# Reading the interface of a RecX minibinder

The target is the regulatory protein RecX from Nevskiaceae, or possibly one domain of it: MSPEAARAKALRLLGRREHSARQLSHKLKAGGAESETADSVIASLAESGWQSDPRYAETLVRSRIGQGYGPLRIRAELAMAGLPDHLIREALDTADCDWTQLAIETQARRFGAPPATIDEKQKQWRTLAQRGFGSEHIRAAIQGAEDAFDD

The starting design is an 86-residue minibinder: LKELLKNKKYRKIYEKYLKKAVKLFKKAMDSDDPDEIKDAFMGAFVDIIFAMRKELKKQGLKKQAKEVIKNYPEITAEVVKEVASQ

A model of the two together, with the target as the first chain:
């Protein structure tokens, strides 16, 4: 893949949505770009402001909060996208989300009612954990959540 | 978590399941469709946490098994850290 073709592909990808530098590099290399070509194109696009890891992180955090996802999932997604820990912390701090309240709202939206049985408590706990909420958030969203796994 | 890792029996089981979770995270990082893989990933990760709890109970480590439900956020952080170090 020529540098011109790699740049054109990168611009098309960024025109659809934000990408992290790692995501963009992976897609360019999958398309046949050599590592040096992909790195040079991405560095140029980052310098011009077309690509931005901080903006990618902020956009992802906002989107996932709106979908009812918790901070553990968001941290994992940003780390998988190749962001360093300090950018992940900054993006989450900027969002200033009440994760406990989000977990409460997400439980209500997905299930409609509090769990009536131990089996329902376990299922709802697993669902909120899968969405990336922490134990304290789930305890606030599900009455007696700790009792669901007592033997 | 640090206190629990001092128990040799617990540490062996913890390391076994940590390896499974790290392998799962690495597979998700190589995906061409990250949203669908990430949903399946979080489900499988929670399954790993519950499998760890079950094995701890089987090994007579009931107190430690109860703590796994409390400590899974720290376990998640360790998996992310391990993957990022590569």
């Amino acid at each position: 893949m020529s540098p011109e073709a790699a740049r054109a592909k990168a611009l098309r990808l960024l025109g659809r949505r934000e990408h992290s530098a790692r995501q963009l590099s992976h897609k360019l290399k999958a398309g046949g770009a050599e590592s040096e070509t992909a790195d040079s194109v991405i560095a140029s696009l980052a310098e011009s402001g077309w690509q931005s890891d901080p903006r990618y992180a902020e956009t992802l955090v906002r989107s996932r909060i709106g979908q009812g996802y918790g901070p553990l999932r968001i941290r994992a997604e940003l780390a998988m996208a190749g962001l360093p820990d300090h950018l992940i912390r900054e993006a989450l701090d900027t969002a200033d989300c009440d994760w406990t309240q989000l977990a409460i709202e997400t439980q209500a939206r997905r299930f409609g009612a509090p769990p009536a049985t131990i089996d329902e408590k376990q299922k709802q706990w697993r669902t909120l954990a899968q969405r990336g909420f922490g134990s304290e958030h789930i305890r606030a969203a599900i009455q007696g959540a700790e009792d669901a796994f007592d033997d | 978590l640090k206190e629990l890792l001092k128990n040799k029996k617990y540490r062996k089981i913890y390391e076994k399941y940590l390896k499974k979770a790290v392998k799962l995270f690495k597979k998700a990082m190589d995906s061409d469709d990250p949203d669908e893989i990430k949903d399946a990933f979080m489900g499988a990760f929670v399954d790993i946490i519950f499998a760890m709890r079950k094995e701890l109970k089987k090994q007579g480590l009931k107190k430690q098994a109860k703590e796994v439900i409390k400590n899974y956020p720290e376990i998640t952080a360790e998996v992310v850290k391990e993957v990022a170090s590569q």

Binder helices 2, 3 and 4 meet a largely helical site. One side of it offers the target's Leu72, Arg73, Ala76, Glu77 and Met80. The other offers Trp125, Arg126, Ala129 and Gln130, with a loop at Phe133 and Gly134 and an acidic tail beyond Phe149.

None of these binders has been made or tested, so every structure and binding effect is a prediction. Each mutant is built on the baseline, the best design so far, and compared with it. All mutations are in the binder.

## 1. Thr76→Ile

Thr76, on binder helix 4, has no steady contact with the target. Should we expect Thr76→Ile to leave binding intact, or change it?

Predicted binding changes greatly for the better, and this mutant becomes the baseline. Ile76 packs against the target's Leu72, probably because a larger, nonpolar side chain reaches a greasy surface that threonine leaves uncovered. Elsewhere, binder Asp30 gains a salt bridge to target Arg22, while binder Val80 leaves target Ala76.

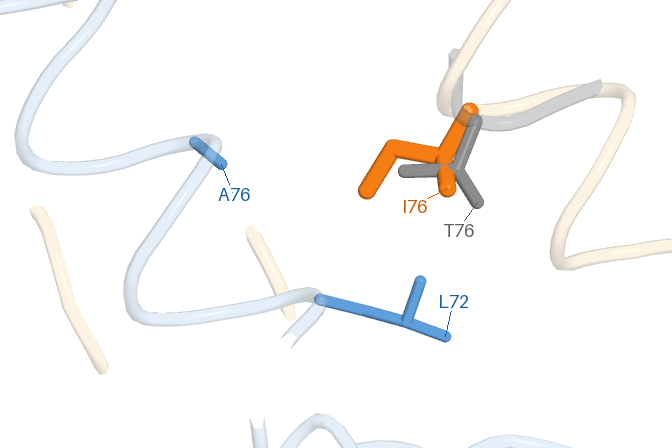
Thr76→Ile beside target Leu72 and Ala76, with the old side chain gray, the new one orange and the target's residues blue. In every panel, a dashed line is a polar contact in that particular model; the discussion ignores those that don't recur across predictions.

## 2. Phe25→His/Lys38→Phe/Ile76→Thr

Phe25, on helix 2, rests on the target's Ala76, Ala79 and Met80. Lys38, on helix 3, lies against target Glu77, and Ile76 against target Leu72. Does this mutant lose or gain affinity?

It loses predicted affinity, so the baseline stands. Phe38 adds a contact with target Met80, but His25 keeps only that methionine and Thr76 lets go of Leu72. Undoing the first mutation plausibly contributes, though the three effects cannot be separated.

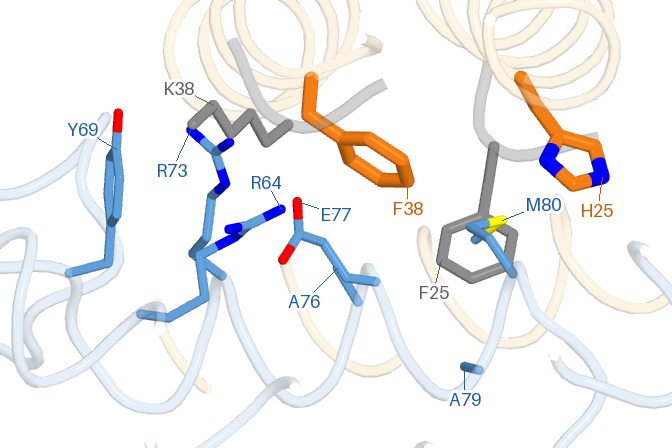
Lys38→Phe and Phe25→His near target Arg73, Ala76, Glu77, Ala79 and Met80.

## 3. Met42→Val/Gly43→Ala/Ile69→Tyr

On helix 3, Met42 lies against the target's Arg73 and Gln130, and Gly43 grazes Gln130. Ile69, on helix 4, meets target Trp125 and Phe149. Do these mutations favour binding or disfavour it?

They strongly disfavour it in the model and are dropped. Tyr69 keeps both aromatic partners, Ala43 has no steady contact, and Val42 hardly reaches methionine's former partners. The shortened side chain at 42 is a reasonable suspect, although tyrosine's bulk could also matter.

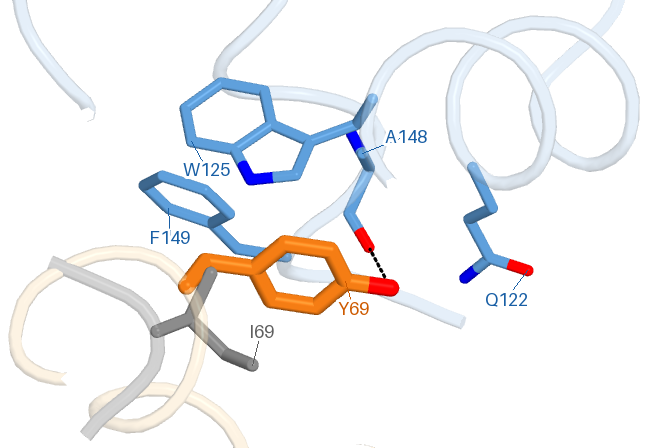
Ile69→Tyr with target Gln122, Trp125, Ala148 and Phe149.

## 4. Lys38→Ile/Gly43→Ala/Lys66→Arg

Lys38 touches the target's Glu77, Gly43 brushes its Gln130, and Lys66, on helix 4, forms a salt bridge with its Asp150. Will binding stay as it is, or change?

It is predicted to change for the better, and all three mutations enter the baseline. Ile38 nestles among target Arg73, Ala76, Glu77 and Met80, while Ala43 and Arg66 make only glancing contact. The broader nonpolar packing at 38 is the likeliest explanation, but no mutant tests it alone.

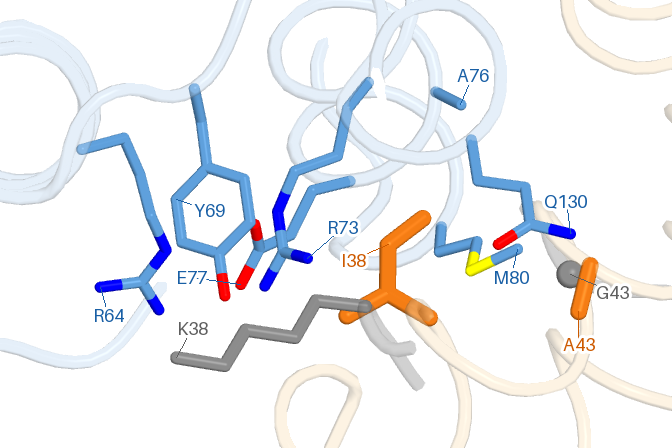
Lys38→Ile and Gly43→Ala near target Arg73, Ala76, Glu77, Met80 and Gln130.

## 5. Ile38→Asp/Arg53→Ser/Lys70→Arg

Ile38 sits in the patch around target Ala76. Arg53, on helix 3, leans on target Phe149 and hydrogen-bonds to its backbone. Lys70, on helix 4, touches target Glu146 and makes a backbone hydrogen bond to target Ser135. Is affinity lost or gained?

Much of the predicted affinity is lost, and the baseline stays. Arg70 keeps the backbone bond and forms a salt bridge with Glu146. However, Asp38 only skims target Arg73, and Ser53 has no steady partner. The new charge pair apparently cannot pay for the packing given up by two shortened side chains.

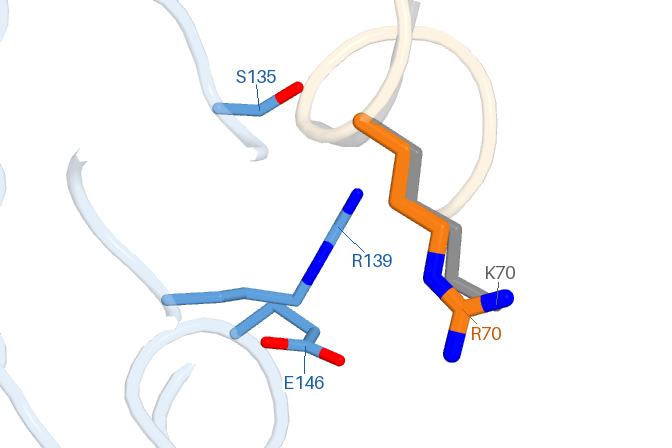
Lys70→Arg with target Ser135, Arg139 and Glu146.

## 6. Tyr72→Asn

Tyr72, on helix 4, fits among the target's Leu72, Trp125, Ala129, Gly134 and Ser135, and hydrogen-bonds to the backbone of Phe133 and Ser135. Does asparagine here favour binding or disfavour it?

It disfavours predicted binding by a wide margin and is not kept. Asn72 makes only faint contacts and loses the hydrogen bonds. As a single mutation, this points directly to tyrosine, which seems to anchor the binder by filling the pocket while satisfying its polar backbone.

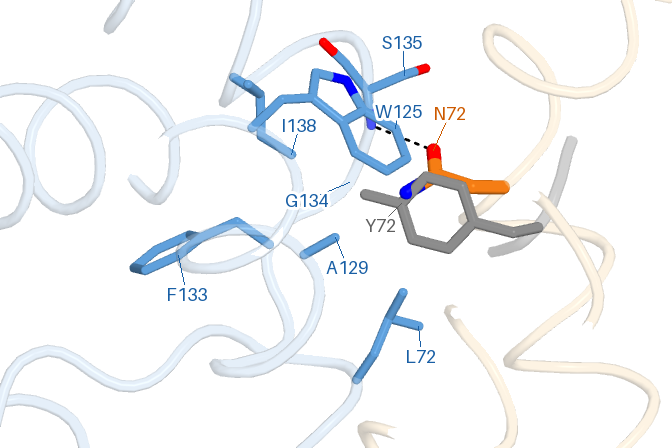
Tyr72→Asn amid target Leu72, Trp125, Ala129, Phe133, Gly134 and Ser135.

## 7. Ile38→Arg/Phe41→Val/Met42→Trp

Along helix 3, Ile38 covers the patch around target Ala76, Phe41 meets target Met80, and Met42 spans target Arg73 and Gln130. Should we expect binding to survive these mutations unchanged?

No, the predicted change is for the worse, and the baseline remains. Trp42 keeps both partners and adds Ala76, but Val41 loses contact and Arg38 merely brushes Arg73, a like charge. Uncovering the nonpolar surface around Met80 probably outweighs anything tryptophan adds.

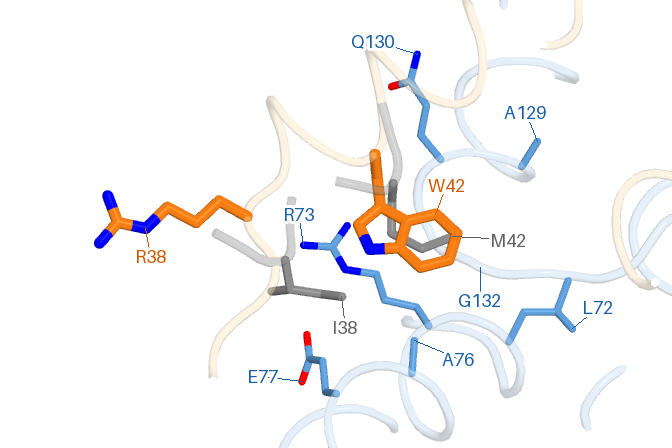
Met42→Trp and Ile38→Arg near target Arg73, Ala76, Glu77 and Gln130.

## 8. Phe25→Leu/Val46→Tyr/Tyr72→Val

Phe25 rests on target Ala76 and Met80, Val46 on helix 3 touches target Ala129 and Gln130, and Tyr72 fills the pocket beside target Trp125. Does the mutant gain affinity or lose it?

It loses a great deal of predicted affinity and is set aside. Leu25 retains only Met80, Tyr46 only Ala129, and Val72 just a trace of contact with target Leu72. Given mutant 6, losing tyrosine at 72 could explain much of this. Valine is nonpolar, but has neither its reach nor its hydroxyl.

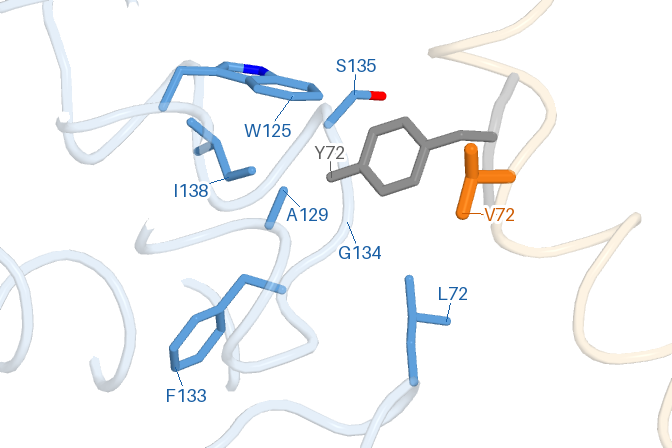
Tyr72→Val amid target Leu72, Trp125, Ala129, Phe133, Gly134 and Ser135.

## 9. Phe25→His

Phe25 lies across the target's Ala76 and Met80. Taken alone, does Phe25→His favour binding or disfavour it?

The prediction disfavours it, so phenylalanine stays. His25 still touches Met80 but no longer Ala76. Its smaller, more polar ring appears to be a poorer cover for this hydrophobic patch.

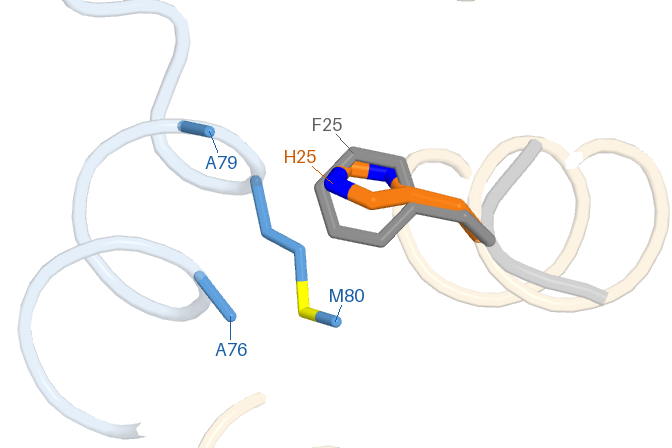
Phe25→His beside target Ala76, Ala79 and Met80.

## 10. Ile37→Leu/Phe50→Leu/Ala84→Val

On helix 3, Ile37 grazes target Met80, and Phe50 packs against target Arg126 and Phe149. Ala84, on helix 4, has no steady partner. Is binding left intact, or changed?

It changes for the better in the model, and this mutant becomes the baseline. Leu37 makes no steady contact, and Val84 just brushes target Ala79. Leu50 keeps phenylalanine's partners and adds target Trp125, while binder Val46 now reaches Trp125 and Arg126. A smaller residue at 50 may let helix 3 settle more snugly, though the gain belongs to the set as a whole.

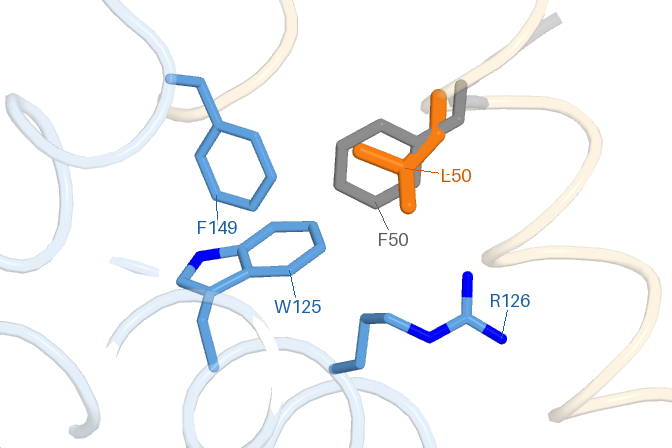
Phe50→Leu with target Trp125, Arg126 and Phe149.

## 11. Asp47→Asn/Leu50→Phe/Ile76→Val

Asp47, on helix 3, has no steady contact in this baseline. Leu50 meets target Trp125, Arg126 and Phe149, and Ile76 meets target Leu72. Which way does affinity move?

Predicted affinity falls, and the baseline holds. Asn47 hydrogen-bonds to Arg126 and Phe50 keeps leucine's partners, but binder Val46 loses Trp125 and Val76 scarcely reaches Leu72. Looser packing at both places may be responsible, which would agree with mutants 1 and 10.

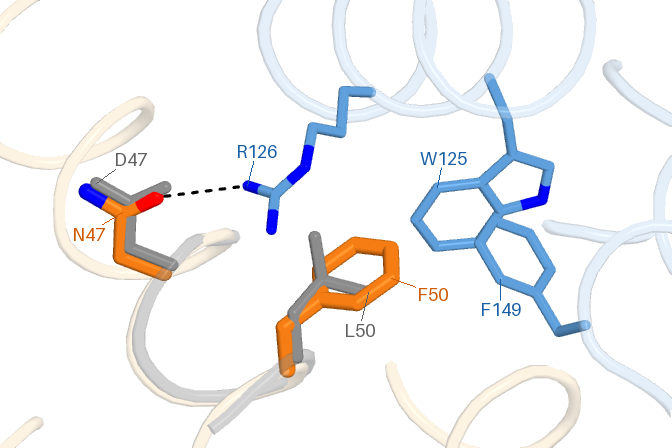
Leu50→Phe and Asp47→Asn with target Trp125, Arg126 and Phe149.

## 12. Ile69→Leu

Ile69 contacts the target's Trp125, Glu146 and Phe149. Does Ile69→Leu favour binding or disfavour it?

Neither, it seems: predicted binding is about the same, and isoleucine is retained. Leu69 still packs against both aromatic rings, although it and binder Lys70 lose touch with Glu146. Either aliphatic shape appears to serve, and those glutamate contacts seem to count for little.

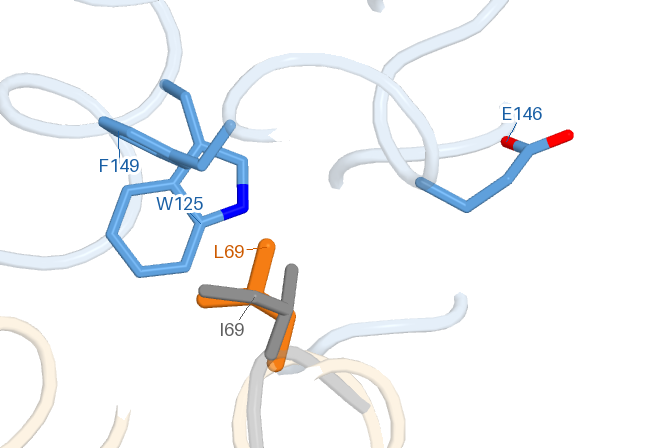
Ile69→Leu beside target Trp125, Glu146 and Phe149.

## 13. Lys26→His/Pro73→Glu/Val80→Thr

Lys26, on helix 2, has no steady target contact. On helix 4, Pro73 sits against target Leu72 and Gly134, and Val80 against target Ala76. Should we expect binding to hold or to shift?

It is predicted to shift for the worse, so none is kept. His26 remains out of contact. Glu73 gives up Gly134 but hydrogen-bonds to target Ser135, and Thr80 adds target Ala79. These contacts do not readily explain the loss, though burying polar groups in place of nonpolar ones may carry a cost.

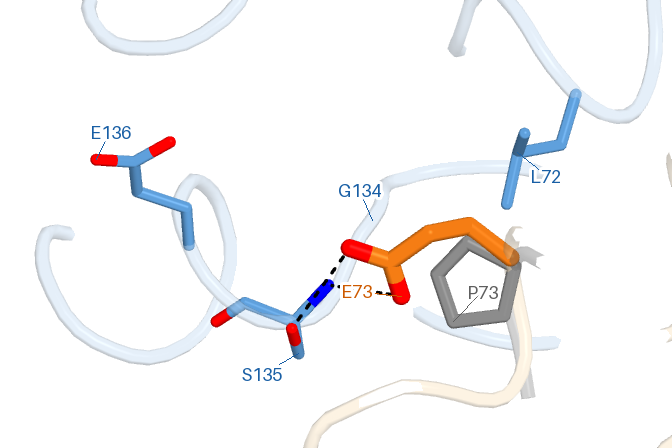
Pro73→Glu near target Leu72, Gly134, Ser135 and Glu136.

## 14. Phe25→Lys

Phe25 covers target Ala76 and Met80. Does a lysine there lose affinity or gain it?

It loses predicted affinity, leaving the baseline in place. Lys25 touches Met80, misses Ala76 and brings its positive charge close to target Arg22. Neighbouring binder residues Ala28 and Met29 also lose contacts. As with histidine, poorer nonpolar cover is a likely cause, here perhaps joined by repulsion.

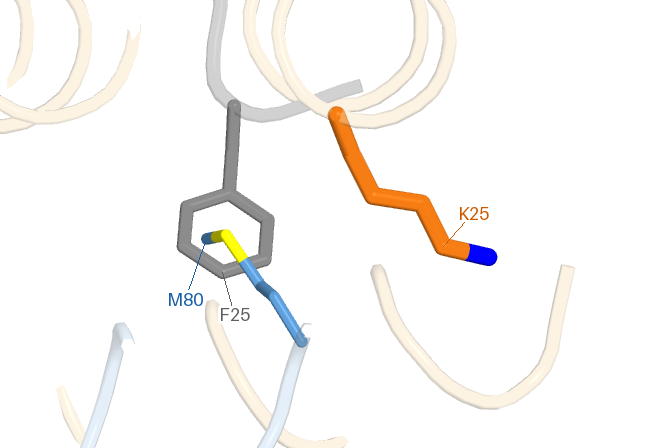
Phe25→Lys beside target Met80, with the old binder overlaid on the new pose.

## 15. Phe25→Tyr/Lys70→Glu/Tyr72→Ser

Phe25 lies on target Ala76 and Met80, Lys70 contacts target Ser135 and Glu146, and Tyr72 occupies the pocket beside target Trp125. Is binding favoured or disfavoured?

It is heavily disfavoured in the model, and the mutant is discarded. Tyr25 loses Ala76 but hydrogen-bonds to target Arg22. Glu70 hydrogen-bonds to Ser135 and forms a salt bridge with target Arg139. Ser72, however, only skims target Leu72, and the new polar links seem unable to make up for the vacated pocket.

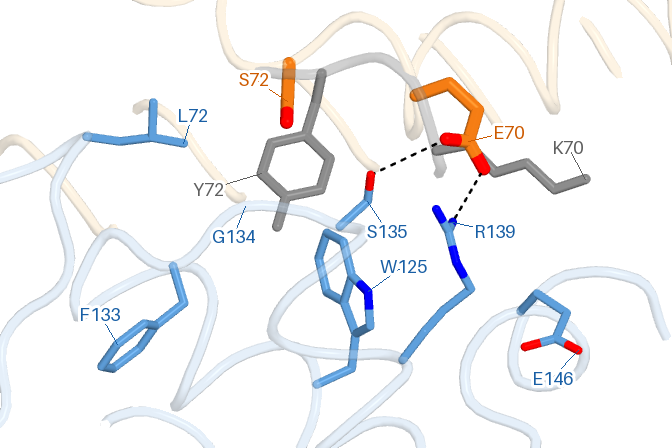
Tyr72→Ser and Lys70→Glu near target Leu72, Trp125, Ser135, Arg139 and Glu146.

## 16. Phe25→His/Asp47→Gly/Arg66→Lys

Phe25 packs against target Ala76 and Met80, Asp47 has no steady partner, and Arg66 now forms a salt bridge with target Asp150. Will these mutations leave binding intact?

No, predicted binding becomes far worse, and they are dropped. His25 touches Met80 and hydrogen-bonds to its backbone, but loses Ala76. Lys66 hardly meets Asp150, and Gly47 makes no steady contact. The fall is larger than for His25 alone in an earlier baseline, perhaps because the salt bridge goes and glycine loosens helix 3.

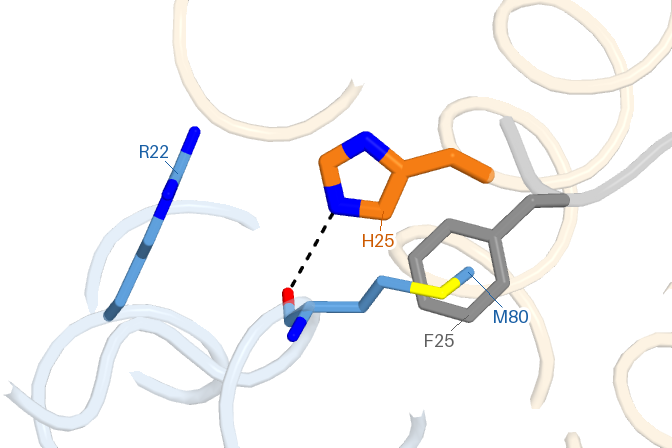
Phe25→His near target Arg22 and Met80, with the old binder overlaid on the new pose.

## 17. Leu50→Pro/Pro73→Met/Ile76→Val

Leu50 rests against target Trp125, Arg126 and Phe149. Pro73 and Ile76 both touch target Leu72, and Pro73 also meets Gly134. Is there a gain or a loss of affinity?

The predicted loss is large, and the baseline stays. The binder adopts a different pose, in which none of the three new residues has steady target contact. Proline cannot donate a backbone hydrogen bond and may distort helix 3, though the other mutations could share the blame.

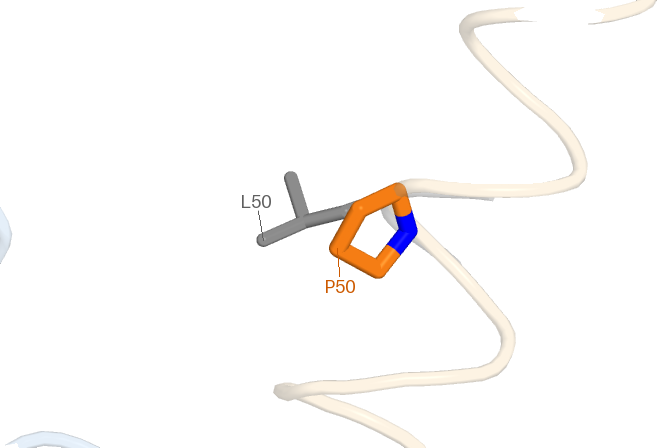
Leu50→Pro, with the old binder overlaid on the new pose and no target residues drawn.

## 18. Met29→Ile/Met42→His/Tyr72→Ser

Met29, on helix 2, packs against target Arg22 and Met80 and makes a backbone hydrogen bond to Arg22. Met42 spans target Arg73 and Gln130, and Tyr72 sits beside target Trp125. Do the mutations favour binding or disfavour it?

They sharply disfavour predicted binding and are not carried forward. Ile29 keeps the hydrogen bond and Met80, His42 keeps only Arg73, and Ser72 has no steady contact. Nearby, binder Ile69 loses target Phe149. The missing tyrosine is again the most likely main cause.

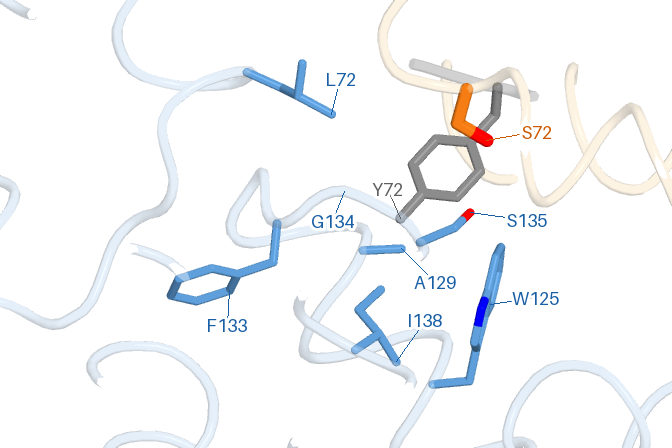
Tyr72→Ser amid target Leu72, Trp125, Ala129, Phe133, Gly134 and Ser135.

## The resulting design

The best design is mutant 10, which carries Ile37→Leu/Lys38→Ile/Gly43→Ala/Phe50→Leu/Lys66→Arg/Thr76→Ile/Ala84→Val. It is predicted to bind far better than the starting design, and its interface is modelled with confidence.

Its sequence is: LKELLKNKKYRKIYEKYLKKAVKLFKKAMDSDDPDELIDAFMAAFVDIILAMRKELKKQGLKKQAREVIKNYPEIIAEVVKEVVSQ

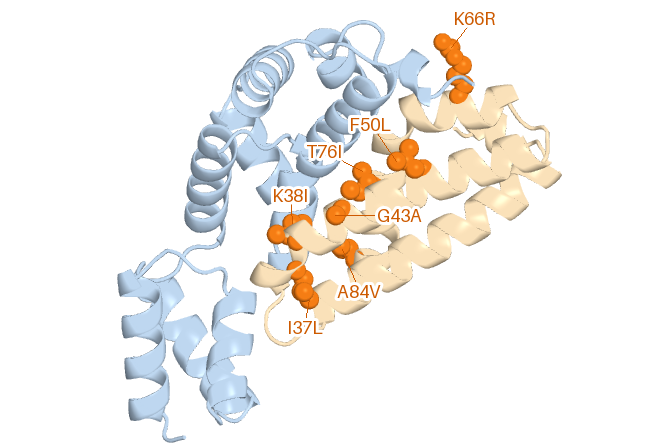
The whole final complex, with the target pale blue, the binder pale orange and the side chains that differ from the start as orange spheres.

## What this target wants from a binder

The predictions favour tyrosine at binder position 72, packed between the target's Leu72 and Trp125 and hydrogen-bonded to the nearby backbone. Every replacement tried is smaller, and every mutant carrying one fares far worse. Single mutations also support isoleucine at 76 against target Leu72, and phenylalanine at 25 across target Ala76 and Met80. At 69, isoleucine and leucine serve about equally.

Less certainly, because the evidence comes from combined mutations, the predictions favour nonpolar side chains along helix 3: Ile38 and Phe41 by target Met80, Met42 by target Arg73, and Val46 and Leu50 by target Trp125. Around this core, binder Asp30, Asp35 and Asp39 pair with target arginines, while binder Arg53, Lys57 and Arg66 hold the target's tail.

The predictions weigh against shrinking the anchoring side chains, placing charged or polar residues at 25 or 38, and putting proline or glycine within helix 3. New hydrogen bonds and salt bridges repeatedly appear in mutants that fare worse, so the modelled interface seems to reward close nonpolar packing first.